# Tuning a minibinder against a FeoA-like domain

The starting design is a 72-residue minibinder that lays a strand and a helix against its target, a ferrous iron transporter FeoA-like domain-containing protein. Every structure and binding effect described here is computed, not measured.

Target sequence: MSAFTLDRLSQGREAVIKRLLPDSLPFRQKLLAMGMTPGCKLTVMQIAPLGDPIEINLRGFLLCLRRREAAAIEVEVVA

Starting design: DPHTILYVTAIFSRDGKDVNFYLKQSDSPDVDVVPMRAAPGVSAAALRRHVEEEIATAKREFPNVRAAIRDQ

Predicted structure:
């Protein structure tokens, strides 16, 4: 079963981070230092026209991710 | 590897509503700049507390993180 990753969320969707996938290894410390940790809730605020970057709201804090970074973050959608 | 070090410098704007993270891995010449800002209705103090908490957590969880917080 394929992981559902952050880069697949539509604008406005709310999700909780499940885990950082193995593909995150080159930038894992960066993501963790920015607060991208399992259990953290986020909302996709804007997606640039080419799909990169992706702006998220992380507990009231807005930051942008590259699409390749978002693709390495497994999430669970919140209904 | 042996142990890539991540250097993190967080620099807050004068009004404290924005922060830029300057990220450098010890084995790369590149510096990544990641802006973060408080969403509407979120105070500068809340952003600073968040950054302080995340940096403290990162330093506890990852021995190879070196971090500093500064004001512009």
């Amino acid at each position: 079963m394929s992981a559902f990753t952050l880069d697949r969320l539509s604008q406005g969707r709310e999700a909780v981070i499940k885990r950082l996938l193995p593909d995150s290894l080159p930038f894992r410390q960066k993501l963790l230092a920015m607060g991208m940790t399992p259990g953290c809730k986020l909302t996709v605020m804007q997606i640039a026209p080419l799909g990169d970057p992706i702006e998220i709201n992380l507990r009231g804090f807005l930051l942008c991710l590259r699409r390749r970074e978002a693709a390495a973050i497994e999430v669970e959608v919140v209904a | 590897d042996p142990h890539t070090i991540l250097y993190v410098t967080a620099i807050f704007s004068r009004d404290g509503k924005d922060v830029n993270f300057y990220l450098k891995q010890s084995d790369s010449p590149d510096v990544d700049v990641v802006p973060m800002r408080a969403a509407p209705g979120v105070s500068a103090a809340a952003l600073r507390r968040h950054v302080e908490e995340e940096i403290a957590t990162a330093k506890r969880e990852f021995p190879n993180v070196r971090a500093a917080i500064r004001d512009q």

Target residues are always marked as such; all others belong to the binder. Arg37 in the third strand and Ala39 just beyond it form backbone hydrogen bonds with target Leu62 and Gly60, respectively, and Arg37 adds a salt bridge to target Glu55. Met36, Leu47 and His50 gather around target Phe61, while Leu6, Leu23, Asp32 and Val34 meet the target helix spanning Arg28 to Met34.

## Step 1: Glu54Ile

Problem: Glu54, in the binder's helix, rests against target Gly35. Does Glu54Ile improve complementarity at the interface?

Solution: Yes, predicted binding improves, and this becomes the running best. Ile54 touches target Ala33 and Met34 as well as Gly35, a nonpolar patch that probably suits a hydrocarbon better than a carboxylate.

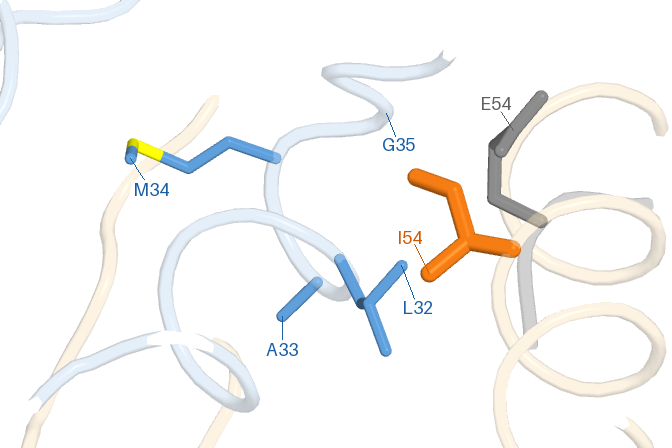
Glu54Ile beside target Ala33, Met34 and Gly35, with the old side chain gray, the new one orange and target residues blue. Throughout, dashed lines are the polar contacts of just the one model drawn; the text follows the consensus of the predictions, so the two can differ.

## Step 2: His50Met

Problem: His50, in the helix, leans on target Phe61. The claim is that His50Met binds better than the running best. Agree or disagree?

Solution: Disagree; it is predicted to bind worse, so His50 stays. Met50 contacts target Arg59 and Phe61, and Ile54 also reaches that ring, but Val42 loses it. Flat histidine may fit here better than a flexible chain.

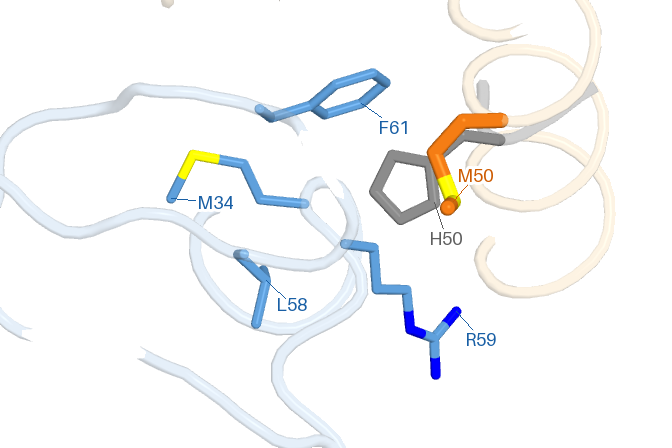
His50Met with target Arg59 and Phe61.

## Step 3: Ile54Trp

Problem: Ile54 covers target Ala33, Met34 and Gly35. Judge Ile54Trp: does binding drop?

Solution: Yes, predicted binding drops, and Ile54 remains. Tryptophan keeps target Met34 and Gly35 and extends to target Leu58 and Leu63, but gives up target Ala33. The patch seems to prefer a compact nonpolar group.

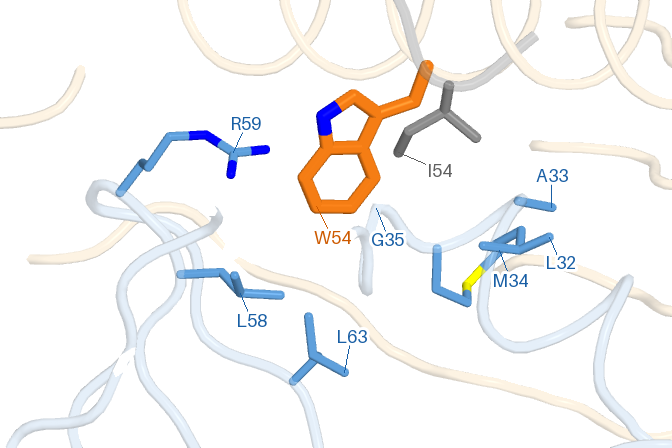
Ile54Trp with target Ala33, Met34, Gly35, Leu58 and Leu63.

## Step 4: Leu47Gln

Problem: Leu47, in the helix, sits against target Phe61. Would Leu47Gln bind more weakly than the running best, or more strongly?

Solution: More weakly, the prediction says, so leucine is kept. The position of Gln47 is too uncertain to read contacts from, though a polar amide is plausibly a poorer partner for a phenyl ring.

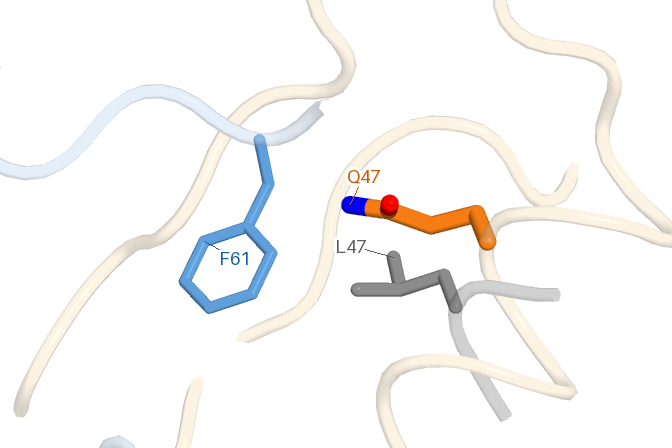
Leu47Gln with target Phe61.

## Step 5: Phe21Ile

Problem: Phe21, in the second strand, only grazes target Ala33. Does Phe21Ile improve the fit with the target?

Solution: Yes, predicted binding improves greatly, and the mutation is carried forward. Ile21 makes the same marginal contact, so the contacts do not explain the gain. A smaller, β-branched residue may suit the strand or the binder's own core.

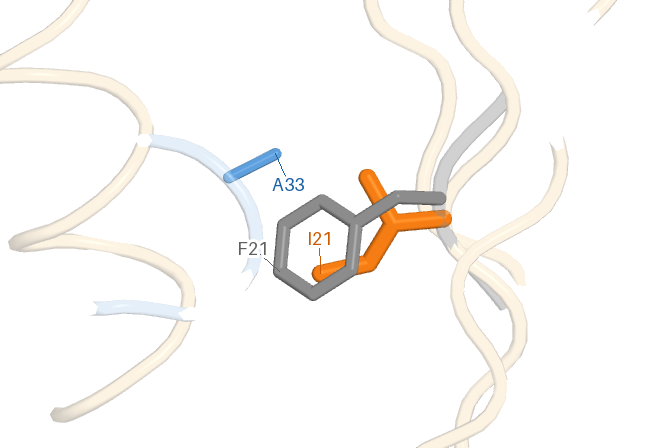
Phe21Ile with target Ala33.

## Step 6: Leu47Phe

Problem: Leu47 offers target Phe61 an aliphatic surface. Suppose someone claims that Leu47Phe beats the running best. Do you agree?

Solution: Disagree; modelled binding is far worse, and the mutation is dropped. Phe47 still meets target Phe61, but Val42 no longer does. A larger, rigid side chain may crowd the cluster.

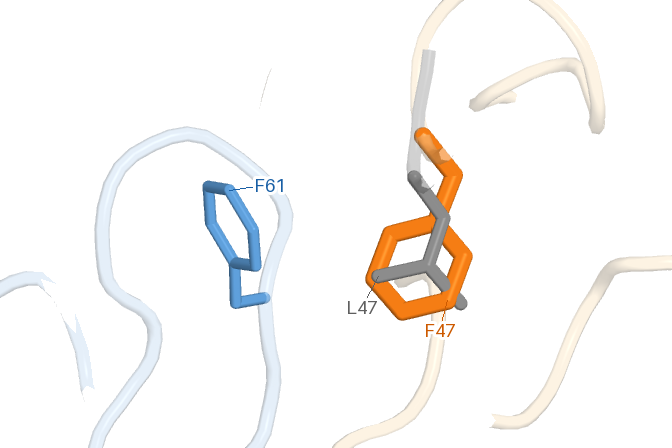
Leu47Phe with target Phe61.

## Step 7: Met36Trp

Problem: Met36, in the third strand, touches target Met34 and Phe61. Judge Met36Trp: does binding fall?

Solution: Yes, computed binding falls sharply, so Met36 stays. Trp36 keeps both partners and adds target Leu58, Leu62 and Leu63, while Gln25 reaches target Gln29 and Ala46 reaches target Phe61. More contact need not mean better fit: the bulky indole may strain the neighboring strand pairing.

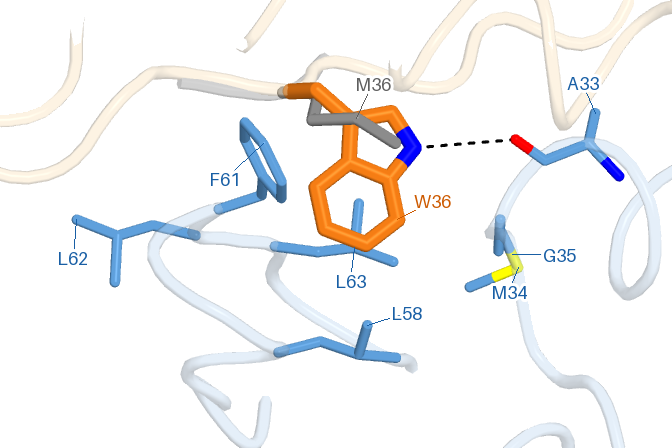
Met36Trp with target Met34, Leu58, Phe61, Leu62 and Leu63.

## Step 8: Val34Ser

Problem: Val34, in the same strand, lies against target Lys30 and Met34. Would Val34Ser weaken binding or strengthen it?

Solution: It is expected to weaken it greatly, and valine is retained. Ser34 touches only target Met34, and Glu61 loses contact with target Leu32. Small, polar serine probably cannot cover the hydrocarbon stem of the target lysine as valine does.

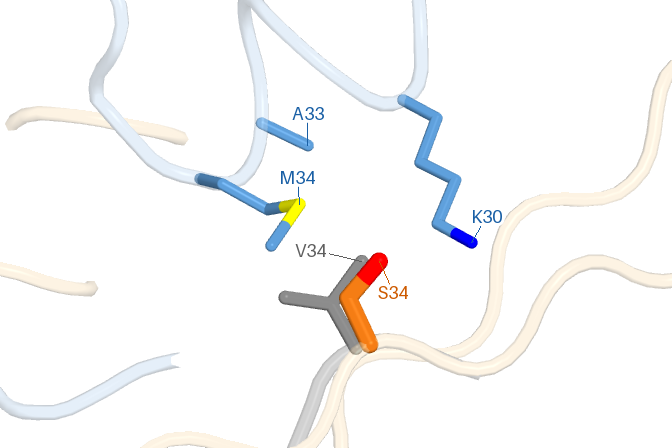
Val34Ser with target Lys30, Ala33 and Met34.

## Step 9: Phe62Asn

Problem: Phe62, in the loop after the helix, contacts target Gln29 and Leu32. Does Phe62Asn improve complementarity?

Solution: No, predicted binding is about unchanged, and the running best stands. Asn62 has no lasting contact with the target, and Glu61 lets go of target Leu32. These peripheral contacts apparently contribute little.

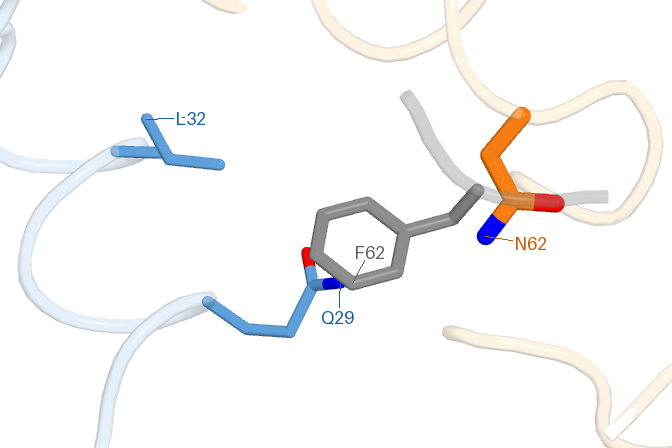
Phe62Asn with target Gln29 and Leu32.

## Step 10: Leu47Gly

Problem: Leu47 belongs to the cluster around target Phe61. The claim is that Leu47Gly makes a better binder. Agree or disagree?

Solution: Disagree; it is predicted to bind far worse and is set aside. Gly47 hardly reaches target Phe61, Met36 trades target Met34 and Phe61 for target Leu63, and Asp32 loses target Lys30. New contacts from Ala38 to target Phe61 and from His50 to target Arg59 do not compensate. Glycine likely leaves a cavity and loosens the helix.

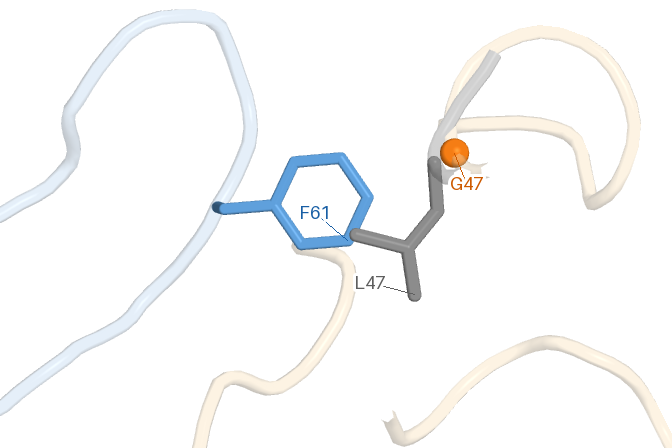
Leu47Gly with target Phe61.

## Step 11: Ala58Leu

Problem: Ala58, in the helix, makes no consistent contact with the target. Judge Ala58Leu: does binding drop?

Solution: No, predicted binding climbs, and the mutation joins the running best. Leu58 reaches target Leu32, Val34 gains target Ala33, and Glu61 forms a salt bridge with target Arg28. The longer nonpolar side chain probably fills a gap that alanine leaves open.

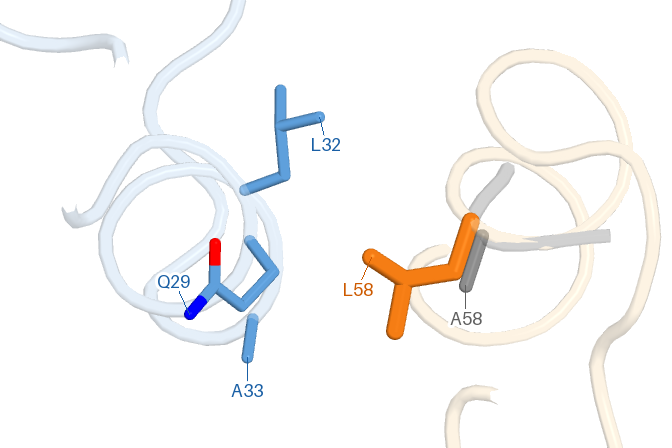
Ala58Leu with target Gln29, Leu32 and Ala33.

## Step 12: Pro40Phe

Problem: Pro40 sits in a loop with no regular partner on the target. Would Pro40Phe bind more weakly or more strongly?

Solution: Probably neither; the two are predicted to be roughly equal, so proline stays. Phe40 finds no stable contact either, which suggests that extra nonpolar surface is of little use here.

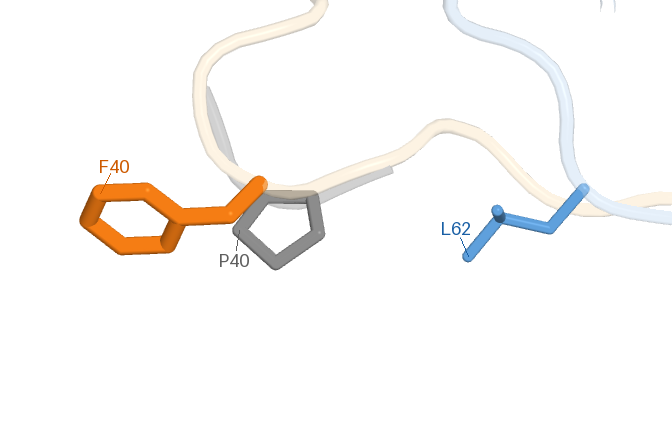
Pro40Phe with target Leu62.

## Step 13: Pro35Asp

Problem: Pro35, in the third strand, just brushes target Leu62 and Leu63. Does Pro35Asp make the interface more complementary?

Solution: No, modelled binding is much the same, and Pro35 remains. Asp35 skims the same residues, so its charge probably stays exposed to water.

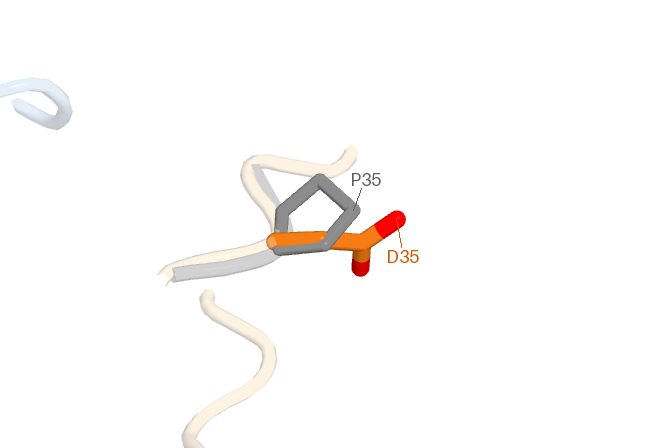
Pro35Asp, with no target residue close enough to draw.

## Step 14: Glu61Ile

Problem: Glu61, at the end of the helix, forms a salt bridge with target Arg28 and touches target Leu32. Glu61Ile is claimed to outdo the running best. Agree or disagree?

Solution: Disagree; computed binding is about equal, and Glu61 is kept. Ile61 retains target Leu32 without the salt bridge. That ion pair may be worth little, or nonpolar contact may offset its loss.

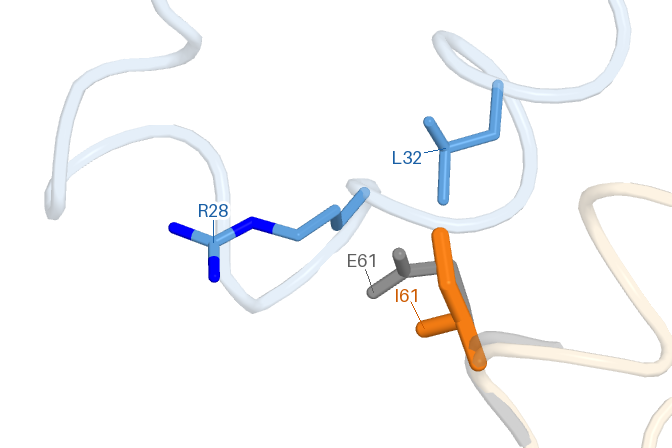
Glu61Ile with target Arg28 and Leu32.

## Step 15: Leu47Lys

Problem: Leu47 presses its branched side chain against target Phe61. Judge Leu47Lys: does binding decline?

Solution: Yes, predicted binding declines, so Leu47 stays. Lys47 still touches target Phe61, but Asp32 and Val34 lose target Lys30, and Met36 swaps target Met34 for target Leu63. Ile21 gains target Ala33 and Ala38 gains target Phe61. The lysine stem may partly stand in for leucine while its charge unsettles the cluster.

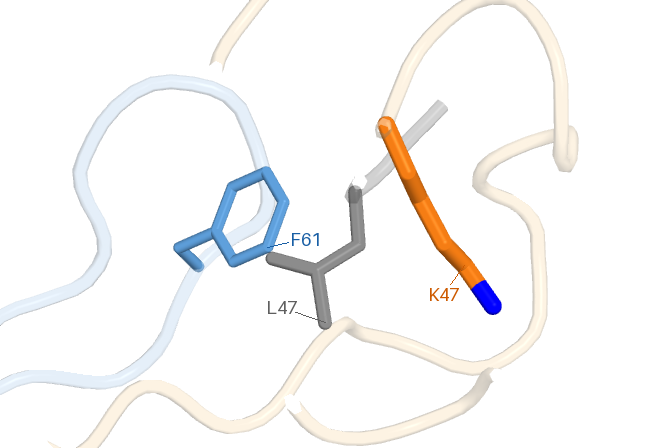
Leu47Lys with target Phe61.

## Step 16: Asp71Asn

Problem: Asp71, in the fourth strand, has no persistent contact with the target. Would Asp71Asn be a weaker binder or a stronger one?

Solution: Probably neither; predicted binding is roughly level, and Asp71 remains. Asn71 does not engage the target either, so this charge appears to matter little.

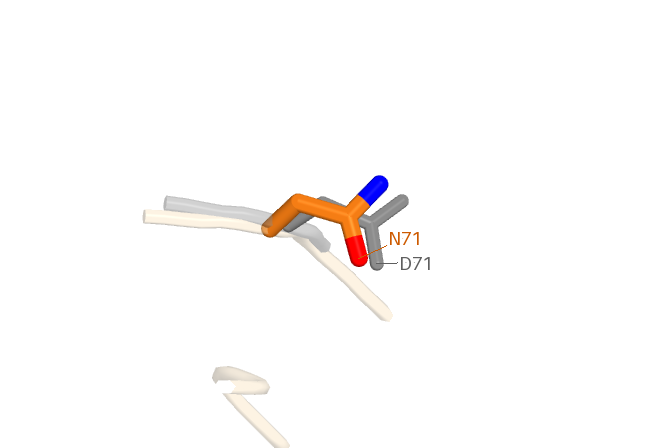
Asp71Asn, with no target residue near enough to show.

## Step 17: Val42Asn

Problem: Val42, in the loop before the helix, rests on target Gly60 and Phe61. Does Val42Asn improve complementarity?

Solution: No, predicted binding is essentially unchanged, and valine stays. Asn42 keeps target Phe61 and hydrogen-bonds to the backbone of target Gly60, while Ala46 also meets target Phe61. The new bond may only repay the cost of taking the amide out of water.

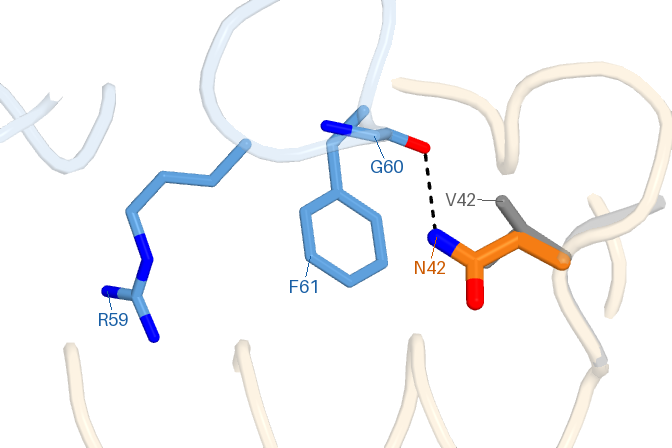
Val42Asn with target Arg59, Gly60 and Phe61.

## What this target wants

The best design overall is Phe21Ile+Glu54Ile+Ala58Leu. It is predicted to bind far better than the start, and its interface is modelled with confidence.

Final design: DPHTILYVTAIFSRDGKDVNIYLKQSDSPDVDVVPMRAAPGVSAAALRRHVEEIIATLKREFPNVRAAIRDQ

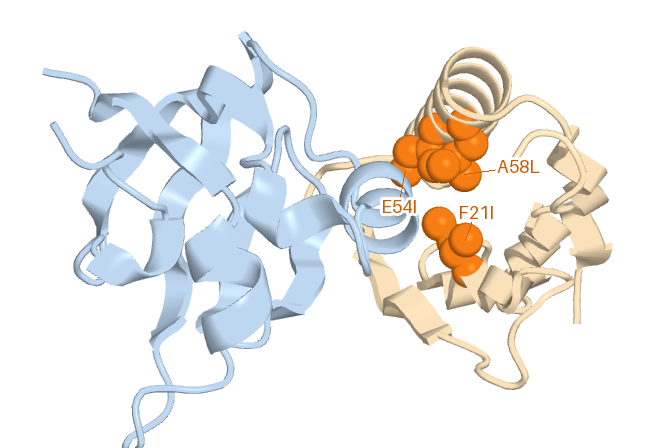
The final complex, with the target pale blue, the binder pale orange and the side chains of Phe21Ile+Glu54Ile+Ala58Leu as orange spheres.

The predictions favor a snug, largely nonpolar cradle for target Phe61, built from Met36, Leu47 and His50. Leucine at 47 outranks glutamine and lysine, and far outranks phenylalanine and glycine. Beside the cradle, Arg37 and Ala39 pair with the backbone of target Leu62 and Gly60, and Arg37 bridges to target Glu55, although no step tests these two positions.

Along the target helix, the predictions favor medium-sized aliphatic side chains: Val34 against target Lys30, Ala33 and Met34, Ile54 against target Ala33 and Gly35, and Leu58 against target Leu32. They also strongly prefer isoleucine to phenylalanine at 21, despite little direct contact.

They disfavor large aromatics at 36, 47 and 54, methionine at 50, and small, polar or charged residues in place of the aliphatics at 34, 47 and 54. The mutations tried at 35, 40, 42, 61, 62 and 71 make little predicted difference, so close nonpolar fit at the center appears to matter more than contacts around the rim.